Mutating a minibinder against a bacterial GNAT acetyltransferase, round by round

A lysine near the end of a helix is the most distinctive residue of this site: the binder reaches it with aromatic, aliphatic and acidic side chains at once. It belongs to a GNAT family acetyltransferase from bacteria, shown here perhaps as a single domain. GNAT enzymes transfer an acetyl group from acetyl-coenzyme A to their substrates.

Target sequence: MNIERVDYQNPTHAAAVIEMLNHYAEDPMGGGESLSENTRATLIQEMAKRPTVFSFIAWNEQGQAIGLVNCVEGFSTFAAKPLCNVHDIAVRDGYRGKGIAQQLFDAVKQEAATRGCCKLTLEVLSGNEPARLAYLKYGFKPYELDPEMGKAEFWEFKL

The binder is a minibinder of 64 residues, and it serves as the current lead at the outset.

Starting binder sequence: SFYDLTREEQIERYRSMVEILANEGYTDERIIKILVDDDPDKALSREVARELIAENRERKARAQ

The two are predicted to dock like this:
Amino acid sequence: MNIERVDYQNPTHAAAVIEMLNHYAEDPMGGGESLSENTRATLIQEMAKRPTVFSFIAWNEQGQAIGLVNCVEGFSTFAAKPLCNVHDIAVRDGYRGKGIAQQLFDAVKQEAATRGCCKLTLEVLSGNEPARLAYLKYGFKPYELDPEMGKAEFWEFKL
Amino acid sequence: SFYDLTREEQIERYRSMVEILANEGYTDERIIKILVDDDPDKALSREVARELIAENRERKARAQ
């Protein structure tokens, strides 16, 4: 098993990112629907344009993609430092429980350190217990400023 | 990663997980199932899990 930084200009890498992300999107926890035709056609070139976007792939010994992590560099105003948001992390069915997510997080942590990031962040559905437990085991903790005020929520307004 | 931690550091990670899960209302039995029975790494015994749960309960009682 080998963890590699994605080169968005590499067609093999690009195809693997789309395949892994589509597999994740079809999972109920990823929304339950395949990526749209437009997304499949444009995603990689859009990611490649953005220096704040980066990815890693885990390859098995047969050269098949078995893990993916997509990250977006953001900024922490309270720390006056960048942060790294783990936007997607996915491990192919049949490869869970083999430490692949842990190794993908290690690669992200190394890259985040190079960028001067003060933290890694992620969002996870509260009902996604297996993912939450893997994140806790790596060392992530739920964000809470005041336990009595509740947990932070993620809201959107579509444009 | 978890695999690069010393055993003492791994236990501390489990101690933190126990605290978090207990604060979210998980029962002792469910915490043990998660940390021991369902753990693909099989890195924690039921006996140690019970100890961490009891320790957490005692720690919370002293903090009141």

The lysine is the target's Lys137. Around it lie acidic Asp106 and Glu129, basic Arg132 and Lys151, and greasy Leu133 and Leu136. Each round mutates the current lead, and a mutation is carried forward only if the result ranks higher. Structures and rankings alike come from computation; nobody has measured binding here.

1. Round 1 tests p.Phe2Pro in the binder's first loop. It ranks lower, so the current lead stays. Phe2 lies against the target's Lys137, and its backbone hydrogen-bonds to Gln102. With proline, the model does not settle on a reliable placement for this residue. The likely reason is the loss of the broad aromatic ring that covers Lys137.

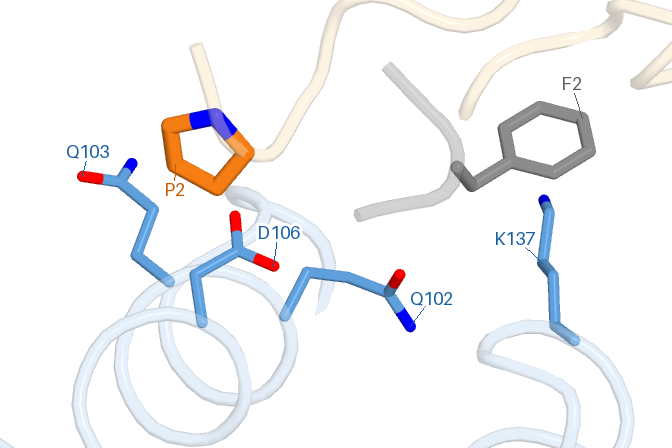
Close-up of p.Phe2Pro, with the variant laid onto the earlier design's pose: the old side chain is gray, the new one orange, and the target's Gln102, Gln103, Asp106 and Lys137 blue. Throughout, dashed lines are the polar contacts of just the one model drawn; a bond that most other predictions lack is treated as absent in the text.

2. Round 2 brings p.Tyr14Phe, on the binder's first helix. The ranking is level with the current lead, which therefore stays. Tyr14 only grazes the target's Lys137, and Phe14 makes no lasting contact with the target. Removing one hydroxyl group from a residue at the edge of the interface probably costs little because little depended on it.

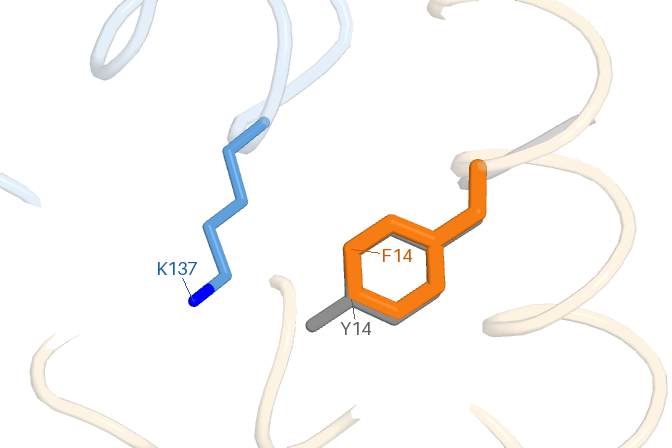
Close-up of p.Tyr14Phe beside the target's Lys137.

3. Round 3 combines p.Arg13Phe and p.Ile20Val, both on the first helix. The pair ranks lower and is dropped. Arg13 hydrogen-bonds through its side chain to the backbone of the target's Lys137 and Tyr138, while Ile20 sits against Leu136 and Pro142. Neither replacement is placed with confidence. Phenylalanine cannot make arginine's polar contacts, which may explain part of the drop, but the pair does not show how much each mutation contributes.

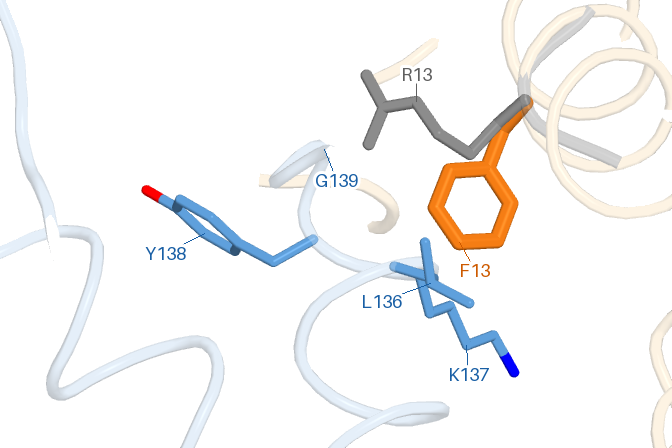
Close-up of p.Arg13Phe, with the variant laid onto the earlier design's pose, near the target's Leu136, Lys137, Tyr138 and Gly139.

4. Round 4 makes p.Tyr3Thr in the first loop. No real change in rank follows, and the current lead is kept. Tyr3 rests on the target's Gly99 and Gln102; the smaller Thr3 has no stable contact. Ser1 also loses its packing on Gln102 and Tyr138. In partial exchange, Ile20 reaches Lys141, Tyr26 covers Glu129, and the binder's Asp4 no longer sits near the like-charged Asp106. These gains and losses may roughly cancel.

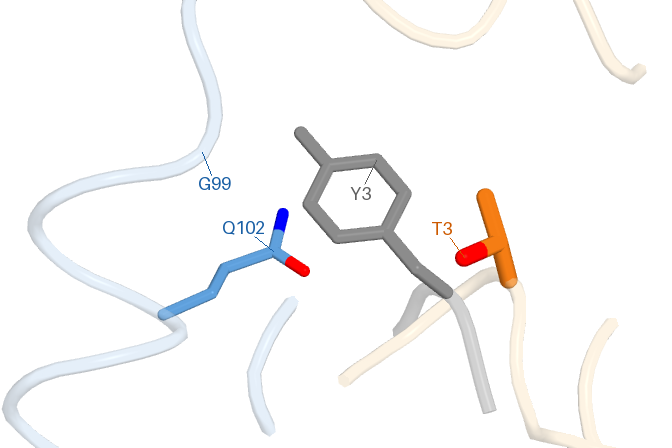
Close-up of p.Tyr3Thr with the target's Gly99 and Gln102.

5. Round 5 pairs p.Arg13Gln on the first helix with p.Pro40Gln in a later loop. Together they rank lower, leaving the lead unchanged. Gln13 only skims the target surface where Arg13 had hydrogen-bonded to the backbone of Lys137 and Tyr138, and Gln40 touches Gly97 more weakly than Pro40 did. Glutamine is polar but shorter than arginine and uncharged, a plausible handicap at position 13. The separate effect of p.Pro40Gln remains unknown.

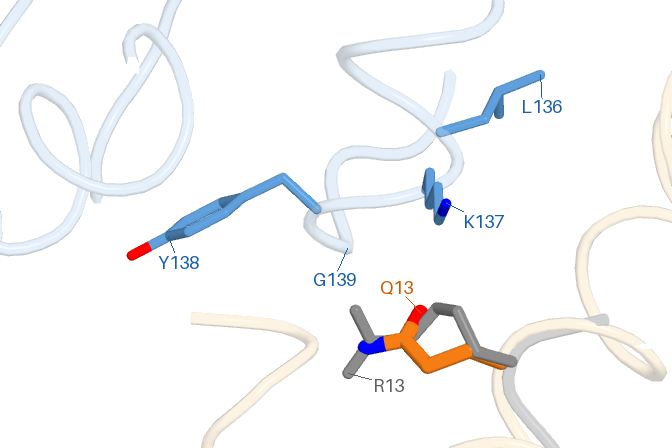
Close-up of p.Arg13Gln near the target's Leu136, Lys137, Tyr138 and Gly139.

6. Round 6 tries p.Glu24Asn, toward the end of the first helix. This one ranks lower and is not carried forward. Glu24 forms salt bridges with the target's Arg132 and Lys151, whereas Asn24 has no dependable modelled position. Asparagine is neutral, so the simplest inference is that two basic target residues lose their acidic partner.

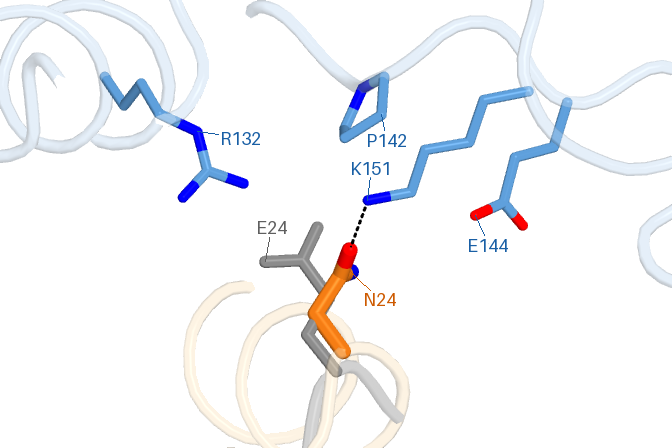
Close-up of p.Glu24Asn with the target's Arg132, Pro142, Glu144 and Lys151.

7. Round 7 joins p.Glu24Asp on the first helix to p.Arg30Gln on the second. Lower again is the verdict, and the lead holds. Asp24 keeps both salt bridges, to the target's Arg132 and Lys151. Gln30, however, loses the salt bridge that Arg30 makes with Glu129, and new packing by Tyr26 on Glu129 does not make up for it. The contacts point toward the lost charge at position 30, though the two mutations are not tested apart.

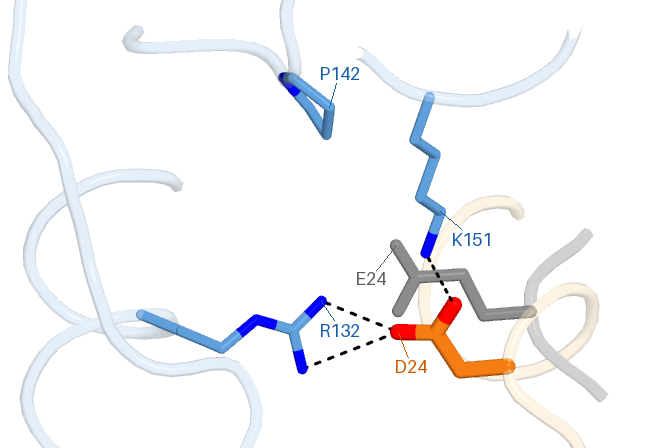
Close-up of p.Glu24Asp with the target's Arg132, Pro142 and Lys151.

8. Round 8 sets p.Met17Leu and p.Glu24Tyr together on the first helix. The double mutant ranks far lower, so neither change is kept. Met17 packs on the target's Leu136 and Lys137, and Glu24 holds its two salt bridges; after the mutations, both positions are modelled without confidence. Tyrosine carries no negative charge for Arg132 and Lys151, which probably hurts, but the part played by leucine cannot be separated.

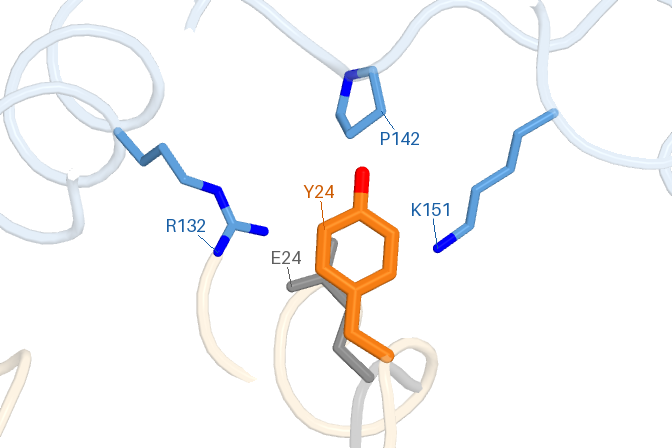
Close-up of p.Glu24Tyr with the target's Arg132, Pro142 and Lys151.

9. Round 9 introduces p.Met17Ile on the first helix. It ranks higher and becomes the current lead. Ile17 touches the same target residues as Met17, Leu136 and Lys137, so its own contacts do not explain the gain. Elsewhere, Glu24 now also packs on Lys151 and Asp39 on Leu133. Those additions may help, but the cause stays open.

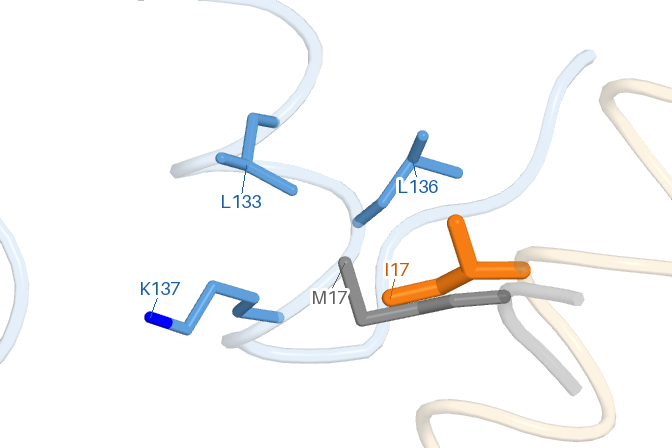
Close-up of p.Met17Ile with the target's Leu133, Leu136 and Lys137.

10. Round 10 changes the same helix with p.Ile20Phe. The result ranks lower, and the lead with Ile17 remains. Phe20 keeps the contacts with the target's Leu136 and Pro142 and adds Arg132. Yet Glu24 loses its packing on Lys151, and Ile34 its packing on Leu133. A bulkier ring may gain contact locally while disturbing its neighbors.

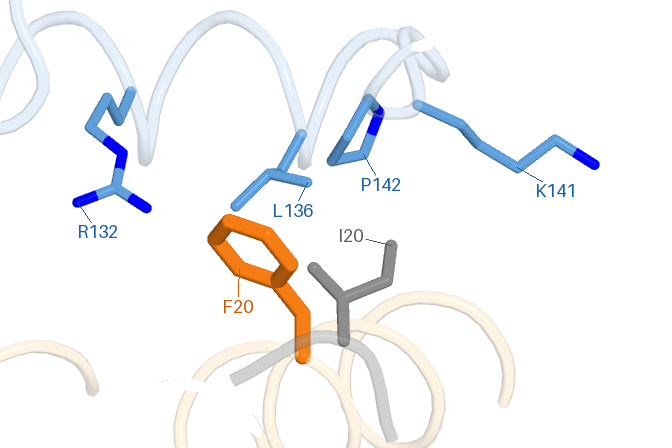
Close-up of p.Ile20Phe with the target's Arg132, Leu136, Lys141 and Pro142.

11. Round 11 couples p.Phe2Glu in the first loop with p.Asp39Glu in the later one. The pair ranks far lower and is set aside. Glu2 ends up near the target's Asp106, where like charges repel, and the contacts of Phe2 with Gln102 and Lys137 are gone. Glu39 still forms a salt bridge with Lys137, but the binder shifts on the target and Ser1 loses its contacts with Gln102, Asp106 and Tyr138. Repulsion at position 2 is a reasonable suspect, not an isolated cause.

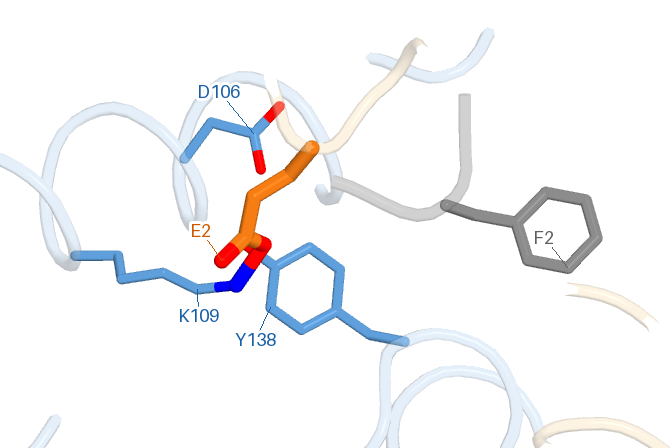
Close-up of p.Phe2Glu, with the old binder laid onto the new pose, near the target's Asp106, Lys109 and Tyr138.

12. Round 12 returns to the first loop with p.Phe2Arg. Far lower is where it ranks, and the lead is unchanged. Arg2 has the opposite charge to the target's Asp106 but makes only a faint contact with it. The backbone hydrogen bond to Gln102 and the packing on Lys137 both vanish, and Ser1 and Tyr3 lose packing nearby. Arginine probably suits the space beside positively charged Lys137 less well than an aromatic ring.

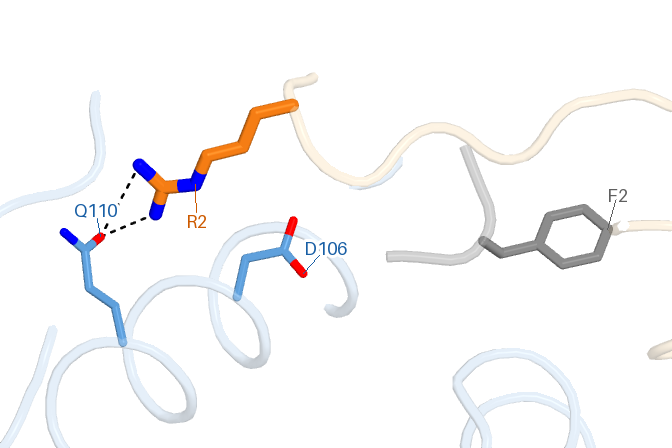
Close-up of p.Phe2Arg, with the old binder laid onto the new pose, near the target's Asp106 and Gln110.

13. Round 13 mutates the first helix again, with p.Ile17Thr. This ranks lower, so Ile17 stays in the lead. Thr17 still packs on the target's Leu136 but no longer on Lys137, and neighboring Arg13 also loses its packing there. Threonine is smaller and more polar than isoleucine, a likely disadvantage against this greasy patch.

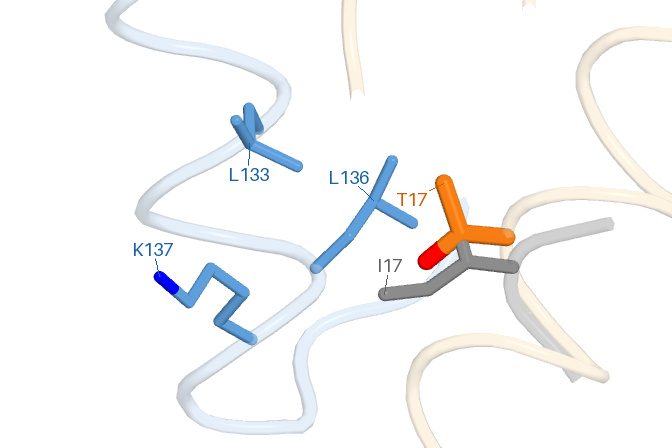
Close-up of p.Ile17Thr with the target's Leu133, Leu136 and Lys137.

14. Round 14 alters the binder's first residue with p.Ser1Asn. The mutant ranks higher and is the new current lead, now carrying Asn1 and Ile17. Ser1 packs on the target's Gln102 and Tyr138 and bonds to Asp106 through its backbone. Asn1 gives up Tyr138, but its side chain hydrogen-bonds to the backbone of Gln102, and it both packs on and hydrogen-bonds to Asp106. A longer polar side chain plausibly suits this polar corner.

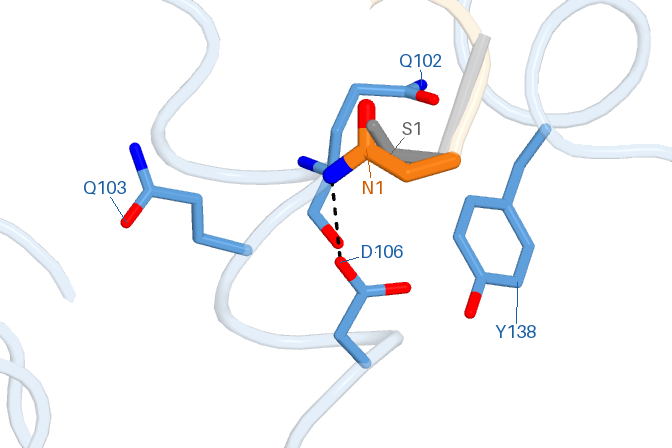
Close-up of p.Ser1Asn with the target's Gln102, Gln103, Asp106 and Tyr138.

15. Round 15 places p.Phe2Glu alone in the current lead. It ranks far lower and is rejected. Glu2 finds no lasting contact with the target, and Asn1 loses its hydrogen bonds to Gln102 and Asp106. The mutation is thus sufficient by itself for a large predicted loss. Glutamate lacks the aromatic surface that Phe2 lays on Lys137, which is probably a major part of the problem.

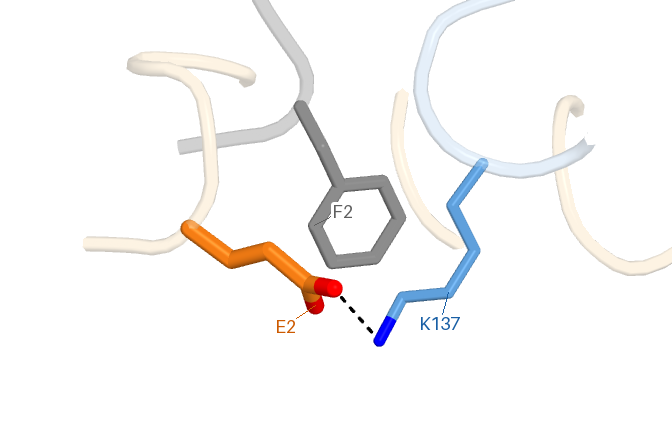
Close-up of p.Phe2Glu, with the old binder laid onto the new pose, near the target's Lys137.

16. Round 16 combines p.Tyr14Phe on the first helix with p.Ile34Tyr on the second. The pair ranks higher, and both mutations enter the lead. Phe14 merely grazes the target's Lys137, as Tyr14 did. Tyr34 keeps Ile34's packing on Glu129 and Leu133 and adds side-chain hydrogen bonds to their backbone; Tyr26 also gains a hydrogen bond to Glu129. Since p.Tyr14Phe alone left the rank level in an earlier background, Tyr34 is the likelier source of the gain, though it is not tested alone.

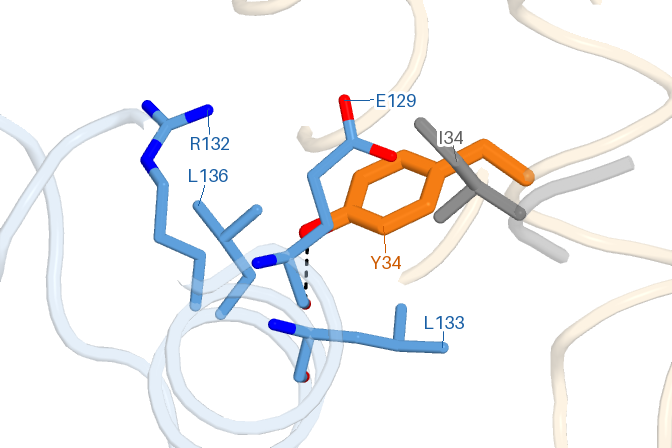
Close-up of p.Ile34Tyr with the target's Glu129, Arg132, Leu133 and Leu136.

The last lead is the best design overall. It carries p.Ser1Asn, p.Tyr14Phe, p.Met17Ile and p.Ile34Tyr, and it ranks far higher than the starting binder, with a confidently predicted interface.

Final binder sequence: NFYDLTREEQIERFRSIVEILANEGYTDERIIKYLVDDDPDKALSREVARELIAENRERKARAQ

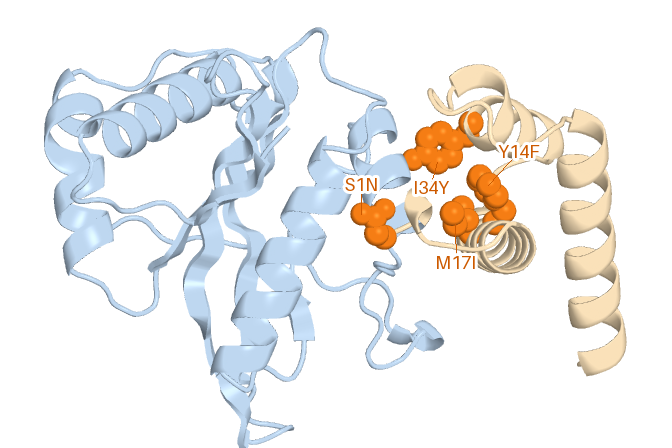
The whole final complex, with the target pale blue, the binder pale orange, and the side chains that differ from the start shown as orange spheres.

What this target wants from a binder, as far as the predictions go, is a greasy center framed by matched charges. Position 2 favors phenylalanine over Lys137; proline, arginine and glutamate all rank lower there. Position 17 favors isoleucine against Leu136 and Lys137, over both methionine and threonine. At position 20, isoleucine outranks phenylalanine, while valine is tested only alongside another mutation.

The polar contacts matter too. Position 1 favors asparagine over serine, beside Gln102 and Asp106. Position 24 favors an acid facing Arg132 and Lys151: neutral asparagine ranks lower, while aspartate keeps the salt bridges but lacks a test of its own. Arginine looks useful at position 13, for the backbone of Lys137 and Tyr138, and at position 30, for Glu129, though both lessons rest on paired mutations. Tyrosine at position 34 appears to combine packing with hydrogen bonding, with the same caution. Asp39 and Asp41 supply negative charge to Lys137. Positions 3 and 14 look more tolerant.

The predictions advise against placing an acid at position 2, removing the acid at position 24, or trading greasy contact for polarity at position 17. They also warn that a larger side chain can add contacts and still rank lower, as phenylalanine does at position 20.